# Minibinder design against an Ochrophyta SET domain-containing protein

Target sequence: MSSCPPTFDIRTSPGKGLGVYTLIPLPLHAPIGDYEGELLTKDEKDRRYLPSRKNDRTKEDERWLESRKERGQTAKGDYIFGVGDVYVDAEDTECGNWARYLNHDNAPNLRVKSLEVGMDGRPRVWFVANRDIKEGEELCFDYGEGYWMEGDVVA

Starting binder, 70 residues: NLNKIMSELARKFNEALELVSPESREKFMKEYEEIENEFMASGDEEEDMKLIKQLAKLVESVEKMAKKEQ

Folding the sequences together gives this model.
């Protein structure tokens, strides 16, 4: 149930799969949107995605993983933001939004801001224009700003 | 870390807000939402500090209202 704003377009990004493009100009500091997903503790995230934690999986974890396979979705942990001790997981496309398609760039036009606790006690991860962005540009951020990627080893 | 300070104040805000009558909450929540939105859009650490100070004052106001209504 990913809802893409009408001012953005999700389409092929050369060499990167899908990407998000703006259909309108965006000024510096323009709010872009939130990264939405399922809220997980570190333990819940680790049970889903770390091979060393496979034996700790609950029946609910196993049902979640099986559901990904039945829907043809990945279960690699490619769509996770960490904010302090909380993780926003967009792996399930019914929980994530269009922001899961934002690609990485070393000279990004977006920056990430985040709050571990925001309104109503929920975490927030959101994107803001880090410069003036022209109509038709792909929106990108630096994945090192808190995005958890397969192969990140912090042991 | 300014994000961590902001989050700690948000916790205090949320806790105090639960003790305030529903009729009083809407005004405080609107003020909080405006501060959070400005913090979201801020690219400047000095502006972030001003917003944190604004949030601290808002938390104090909510805590005072919560005591008054008890």
């Amino acid at each position: 149930m990913s809802s893409c704003p009408p001012t953005f377009d999700i389409r092929t990004s050369p060499g990167k799969g899908l990407g998000v493009y703006t259909l309108i100009p965006l000024p510096l500091h323009a709010p872009i949107g939130d990264y939405e997903g399922e809220l997980l503790t570190k333990d819940e995230k680790d049970r889903r995605y770390l091979p060393s934690r496979k034996n700790d999986r609950t029946k609910e974890d196993e049902r979640w993983l099986e559901s990904r396979k039945e829907r043809g979705q990945t279960a690699k942990g490619d769509y996770i933001f960490g904010v302090g001790d909380v993780y926003v997981d967009a792996e399930d496309t019914e929980c994530g939004n269009w922001a899961r398609y934002l690609n990485h760039d070393n000279a990004p036009n977006l920056r990430v801001k985040s709050l571990e606790v925001g309104m109503d006690g929920r975490p927030r991860v959101w994107f803001v224009a880090n410069r003036d962005i022209k109509e038709g540009e792909e929106l990108c951020f630096d994945y090192g700003e808190g995005y958890w990627m397969e192969g990140d080893v912090v042991a | 870390n300014l994000n961590k300070i902001m989050s700690e104040l948000a916790r205090k805000f949320n806790e105090a807000l639960e003790l305030v009558s529903p009729e009083s909450r809407e005004k405080f929540m609107k003020e909080y939402e405006e501060i959070e939105n400005e913090f979201m859009a801020s690219g400047d650490e000095e502006e972030d500090m001003k917003l944190i100070k604004q949030l601290a004052k808002l938390v104090e106001s909510v805590e005072k209202m919560a005591k008054k209504e008890q």

The site on this SET domain-containing protein centred on a strand and loop running from Arg111 to Asp120, with Arg124 and Trp126 on a nearby strand. The helical binder met it with helices 1 and 2, the following loop and Asp48 of helix 3. Nothing here was measured: all structures and outcomes are predictions.

## 1. D48R

D48R was predicted to come out behind the current lead, the starting design. Asp48 in helix 3 had formed a salt bridge with target Lys113, and the variant had no reliable binding pose. Facing that lysine with another positive charge probably turned attraction into repulsion.

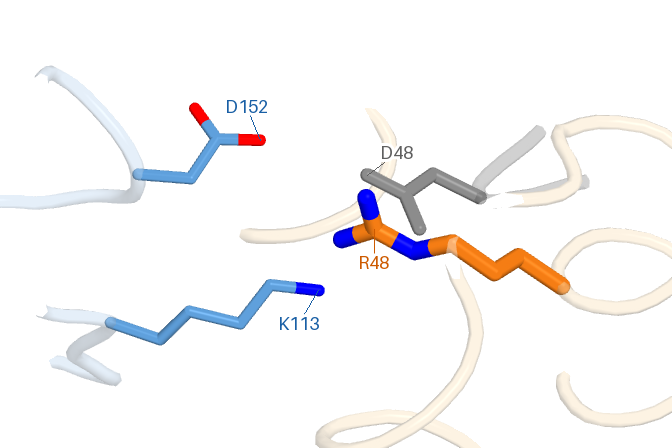
D48R near target Lys113 and Asp152, with the old side chain gray, the new one orange and target residues blue. These views use one predicted model apiece and draw its polar contacts as dashes; the description keeps to bonds found in a majority of the models.

## 2. Y32F

Against the target, the Y32F variant performed on par with the current lead in the model and was not kept. Tyr32 in helix 2 had rested on target Gly118 and Met119, whereas phenylalanine retained only Met119. Some packing on target Val117 and Leu115 also disappeared elsewhere, but the hydroxyl seemed dispensable.

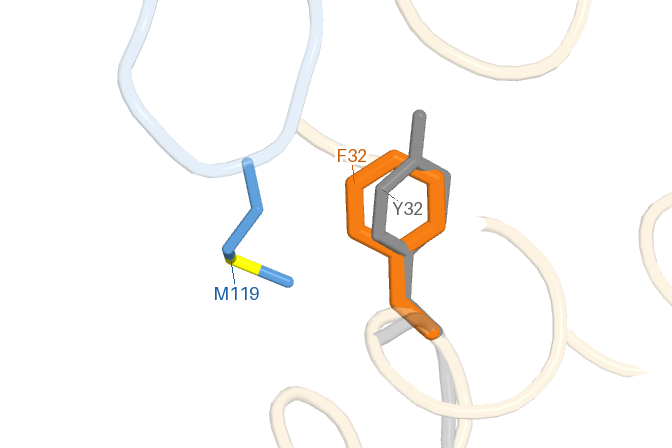
Y32F beside target Met119, with the old binder laid onto the new pose.

## 3. R11M

All told, the R11M variant was expected to bind about as strongly as the current lead and was set aside. Methionine lay against target Val117 as Arg11 in helix 1 had, suggesting that this contact needed no charge.

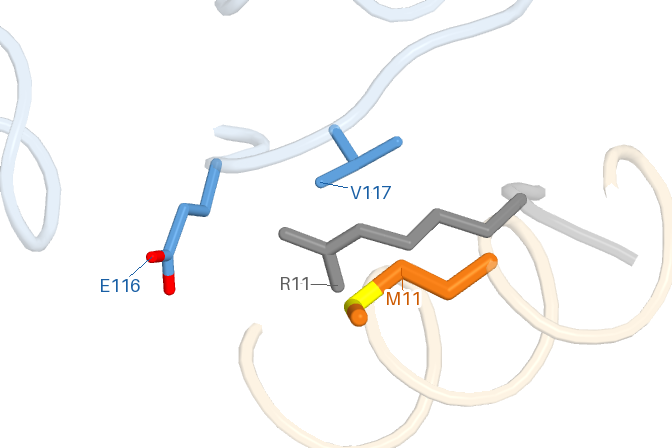
R11M with target Glu116 and Val117.

## 4. R11Y/E33R/S42M

With R11Y/E33R/S42M, predicted binding got worse. Arg11 had touched target Val117, Glu33 in helix 2 had lain against target Met119, and the backbone of loop residue Ser42 had hydrogen-bonded to target Lys113. No dependable pose emerged, and the loss could not be pinned on one mutation.

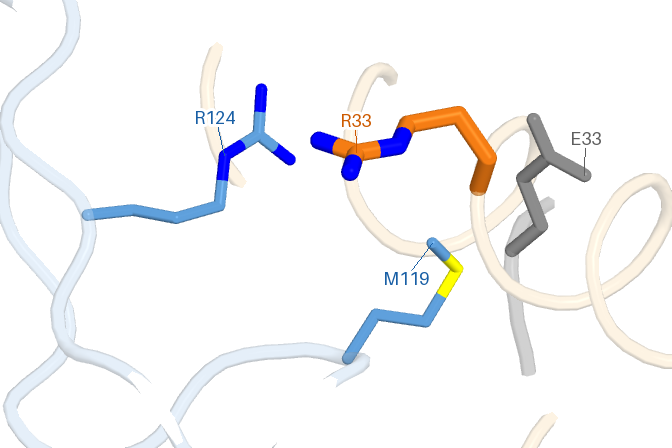
E33R with target Met119 and Arg124.

## 5. R11A

R11A was predicted to come out level with the current lead, which stayed. Alanine gave up the contact with target Val117 and made no lasting replacement, so that contact apparently contributed little.

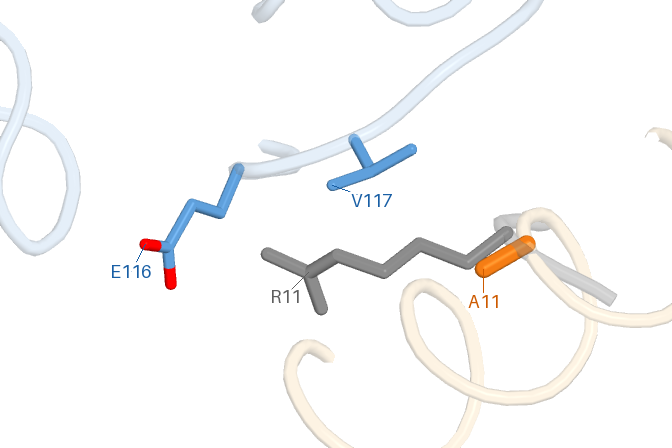
R11A with target Glu116 and Val117.

## 6. G43A

The G43A variant performed better in the model and became the current lead. Gly43, in the loop after helix 2, had only grazed target His29 and Arg111. Alanine settled against His29, although binder Phe39 lost its contact with target Leu115. The added methyl group may have filled a small gap while stiffening the loop.

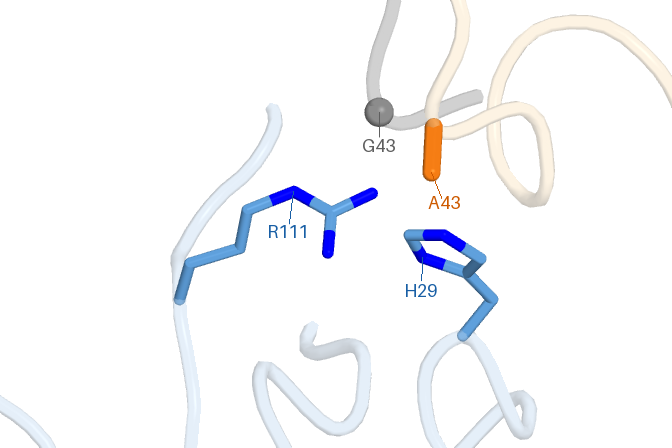
G43A with target His29 and Arg111.

## 7. E36D

The E36D variant was expected to bind more weakly than the current lead. Glu36 in helix 2 had packed against target Leu115, hydrogen-bonded to the Met119 backbone and paired with Arg124. Aspartate kept the salt bridge and touched Met119, but lost the other interactions. Binder Phe39 gained packing, while helix 1 lost contacts with target Val117 and Gly118. Charge alone seemed insufficient, perhaps because aspartate offers Leu115 so little nonpolar surface.

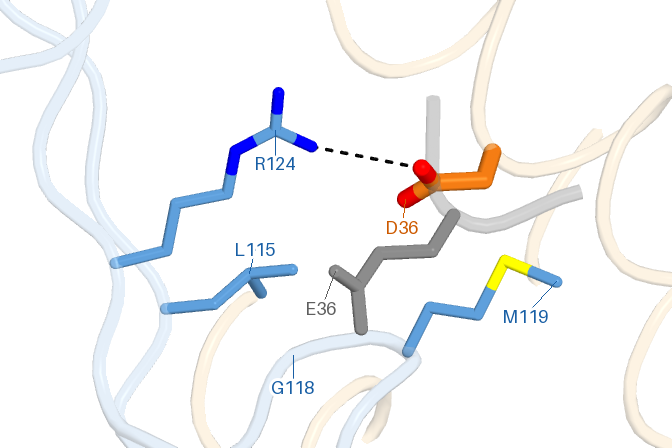
E36D with target Leu115, Gly118, Met119 and Arg124.

## 8. M6L/R11H/Y32M

For M6L/R11H/Y32M, predicted binding got far worse, and no trustworthy pose was found. Met6 in helix 1 had covered target Leu115 and Arg11 had touched Val117. Tyr32 had rested on target Gly118 and Met119, also hydrogen-bonding to the latter's backbone. Position 11 had tolerated other single mutations, which cast suspicion on positions 6 and 32 without settling the matter.

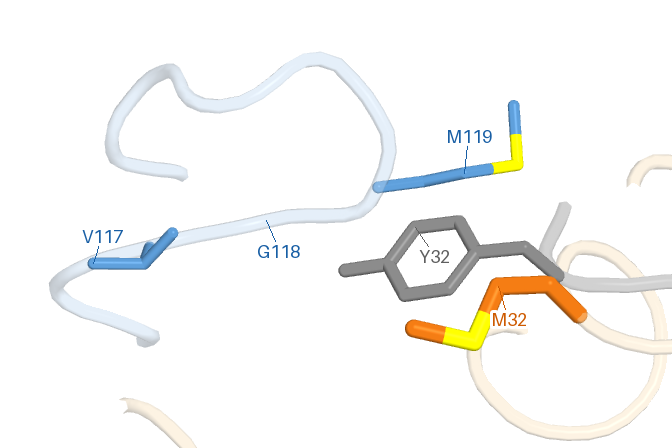
Y32M with target Val117, Gly118 and Met119.

## 9. E45P

E45P was predicted to come out ahead and became the current lead, alongside G43A. Neither glutamate nor proline made a persistent target contact, so contacts did not explain the gain. Position 45 lies near the start of helix 3, where proline is often comfortable and may have steadied the backbone.

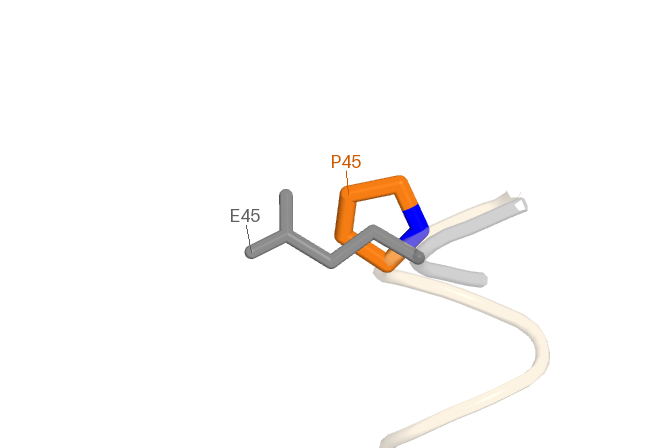
E45P, with no target residue close enough to draw.

## 10. N3L/Y32M/N37T

The N3L/Y32M/N37T variant performed far worse than the current lead in the model. Asn3 in helix 1 had hydrogen-bonded to the backbone of target Ser114, which leucine merely brushed. Met32 kept target Met119 but lost Gly118, and Thr37 in helix 2 dropped the hydrogen bond Asn37 had made to target Arg124. Other contacts rearranged too. Losing polar anchors and an aromatic ring together was a plausible cause.

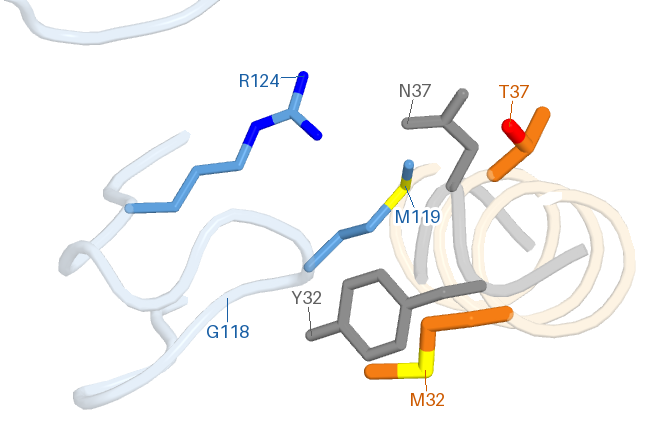
Y32M and N37T with target Gly118, Met119 and Arg124.

## 11. R11K

Overall, the R11K variant was expected to bind much like the current lead and was not adopted. Lysine preserved the positive charge and the packing on target Val117. Binder Ala43 picked up a contact with target Arg111, to no evident benefit.

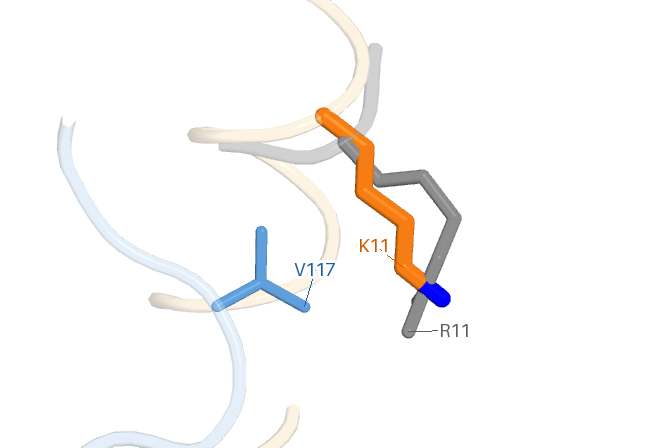
R11K with target Val117.

## 12. M6F

With M6F, predicted binding stayed where it was, as did the current lead. Phenylalanine covered target Leu115 as methionine had. That nonpolar patch seemed to accept a ring without rewarding the extra bulk.

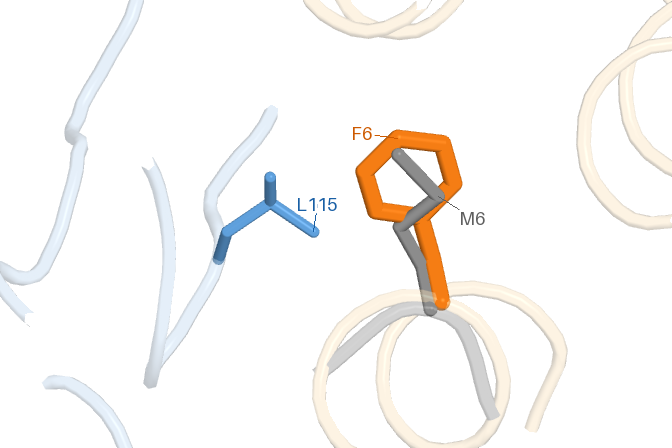
M6F with target Leu115.

## 13. M29Q/Y32Q

M29Q/Y32Q was predicted to fall far behind the current lead. Binder Met29 in helix 2 had only skimmed target Met119, and glutamine made no stable contact. Gln32 still touched Met119 but not Gly118. Helix 1 gained contacts with target Glu116 while losing backbone hydrogen bonds to Ser114 and Val117. Every variant lacking an aromatic ring at 32 had fared badly, hinting that the ring mattered, though each carried other mutations.

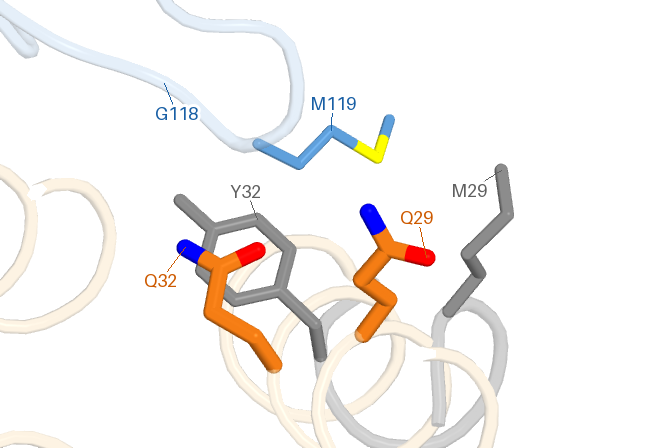
Y32Q and M29Q with target Gly118 and Met119.

## 14. E33R/E36L/N37L

The E33R/E36L/N37L variant performed better in the model and became the current lead, with all three helix 2 mutations retained. Arg33 lay against target Met119, as glutamate had. Leu36 gave up the Arg124 salt bridge and the Met119 backbone hydrogen bond, packing instead on target Leu115, Gly118 and Met119. Leu37 traded a hydrogen bond to Arg124 for contact with Met119.

The pose shifted: binder Asn3 gained a hydrogen bond to the target Val112 backbone, while Ser7 and Ala10 left target Val117. Nonpolar coverage of Leu115 and Met119 may have outweighed the lost polar bonds, but no mutation was isolated.

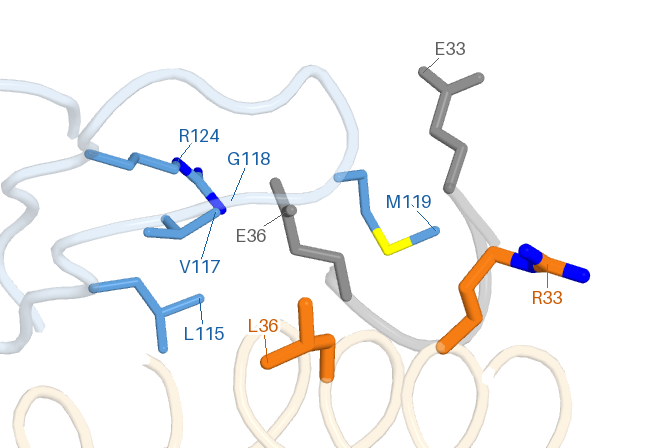
E36L and E33R with target Leu115, Val117, Gly118, Met119 and Arg124.

## 15. N3T/M6L/F39Q

The N3T/M6L/F39Q variant was expected to bind far more weakly than the current lead and had no reliable pose. Asn3 had hydrogen-bonded to the backbone of target Val112 and Ser114, while Met6 had only brushed Leu115. Phe39 in helix 2 had nestled against target Lys113, Leu115 and Trp126, with its backbone bonded to Lys113. Polar glutamine was probably a poor substitute for that ring, though the other mutations may have contributed.

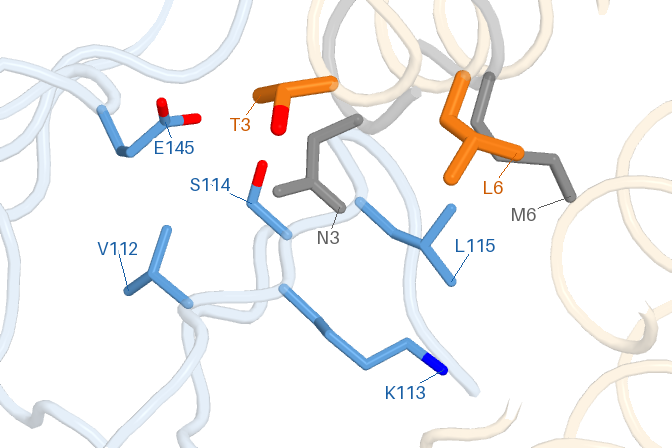
N3T and M6L with target Val112, Lys113, Ser114, Leu115 and Glu145.

## 16. A41P

With A41P, predicted binding got far worse, leaving no credible pose. Ala41, at the end of helix 2, had no consistent target contact in the current lead. Proline lacks the amide hydrogen needed late in a helix, so it probably distorted the segment carrying binder Phe39, Met40 and the loop.

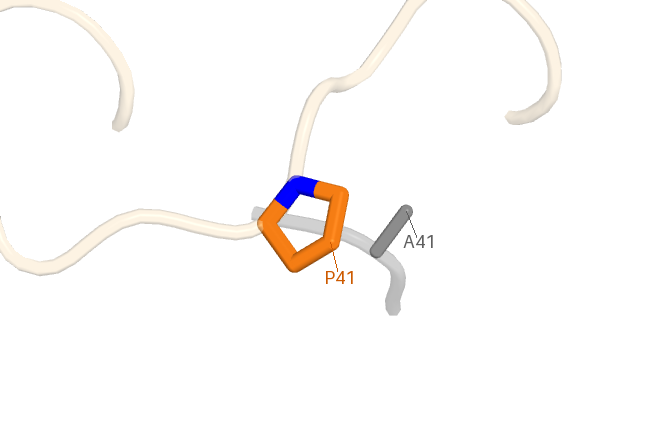
A41P, with the variant laid onto the earlier design's pose and no target residue close enough to draw.

## 17. N3A/F39A/A43V

N3A/F39A/A43V was predicted to come out far behind the current lead, also without a dependable pose. The alanines removed the hydrogen-bonding amide of Asn3 and the ring of Phe39. Ala43 had fitted against target His29 and Val128, its backbone bonded to Arg111, and branched valine may have crowded that spot. The three effects could not be separated.

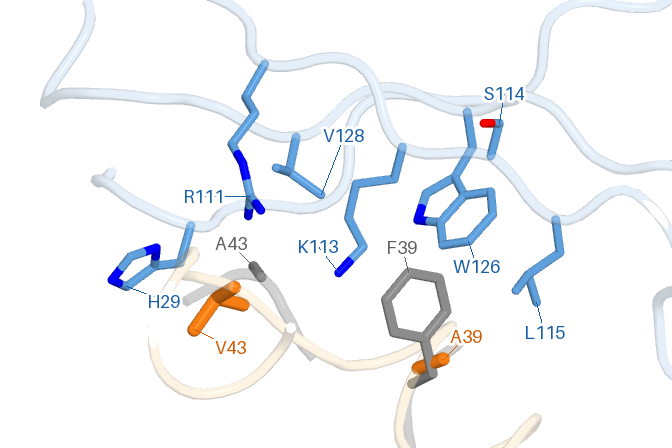
F39A and A43V with target His29, Arg111, Lys113, Ser114, Leu115, Trp126 and Val128.

## 18. A10V/R11K

The A10V/R11K variant performed better in the model and became the current lead. In helix 1, Ala10 had made no steady contact, whereas valine lightly touched target Leu115 and Val117. Arg11 had only grazed target Asp85 and Glu116, but lysine lay against Glu116 and formed a salt bridge. Elsewhere, binder Met40 and Ala43 gained contacts with target Trp126 and Asn130, while a few others lapsed. R11K alone had been neutral in round 11, so the gain may have depended on Val10 or on the shifted pose.

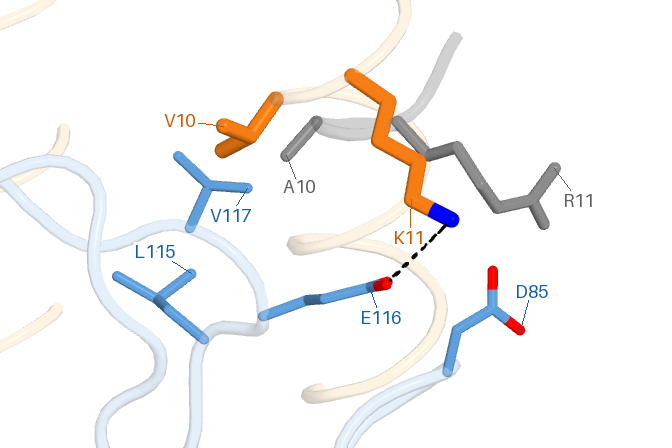
R11K and A10V with target Asp85, Leu115, Glu116 and Val117.

## The best design and what the target wants

The best design carried A10V/R11K/E33R/E36L/N37L/G43A/E45P. It was predicted to bind far better than the start, with a confidently modelled interface.

Final sequence: NLNKIMSELVKKFNEALELVSPESREKFMKEYREILLEFMASADPEEDMKLIKQLAKLVESVEKMAKKEQ

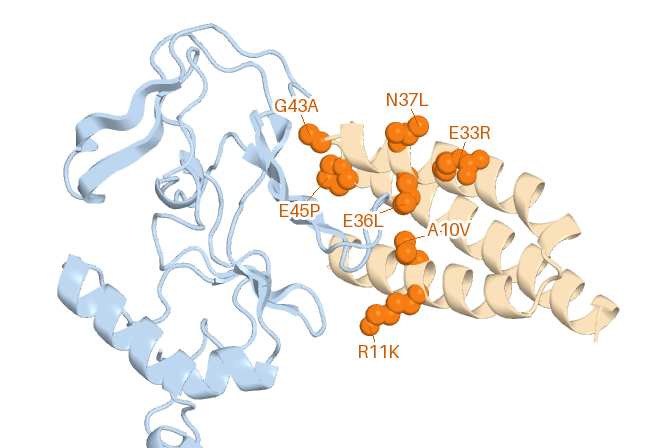
The final complex, with the target pale blue, the binder pale orange and side chains that differ from the start as orange spheres.

The predictions favored nonpolar coverage of target Leu115, Met119 and Trp126. Binder Phe39, Met40 and Leu36 supplied most of it, with methionine or phenylalanine acceptable at position 6 and Arg33 also resting on Met119. An aromatic residue at 32 looked prudent, although Tyr32 made no steady contact in the final complex.

Around that core, the models favored small polar side chains at binder positions 3 and 7, where Asn3 bonded to the backbone of target Val112 and Ser114, and Ser7 to that of Glu116. They also favored an acid at 48 facing target Arg111 and Lys113, a compact alanine at 43 beside target His29, and proline at 45, which ended up against Arg111. Position 11 was mostly tolerant, with lysine pairing with target Glu116 in the final pose.

The predictions argued against arginine at 48, aspartate at 36 and proline at 41. Replacing Asn3, Phe39 or the ring at 32 also looked risky, though that evidence came only from combined mutations.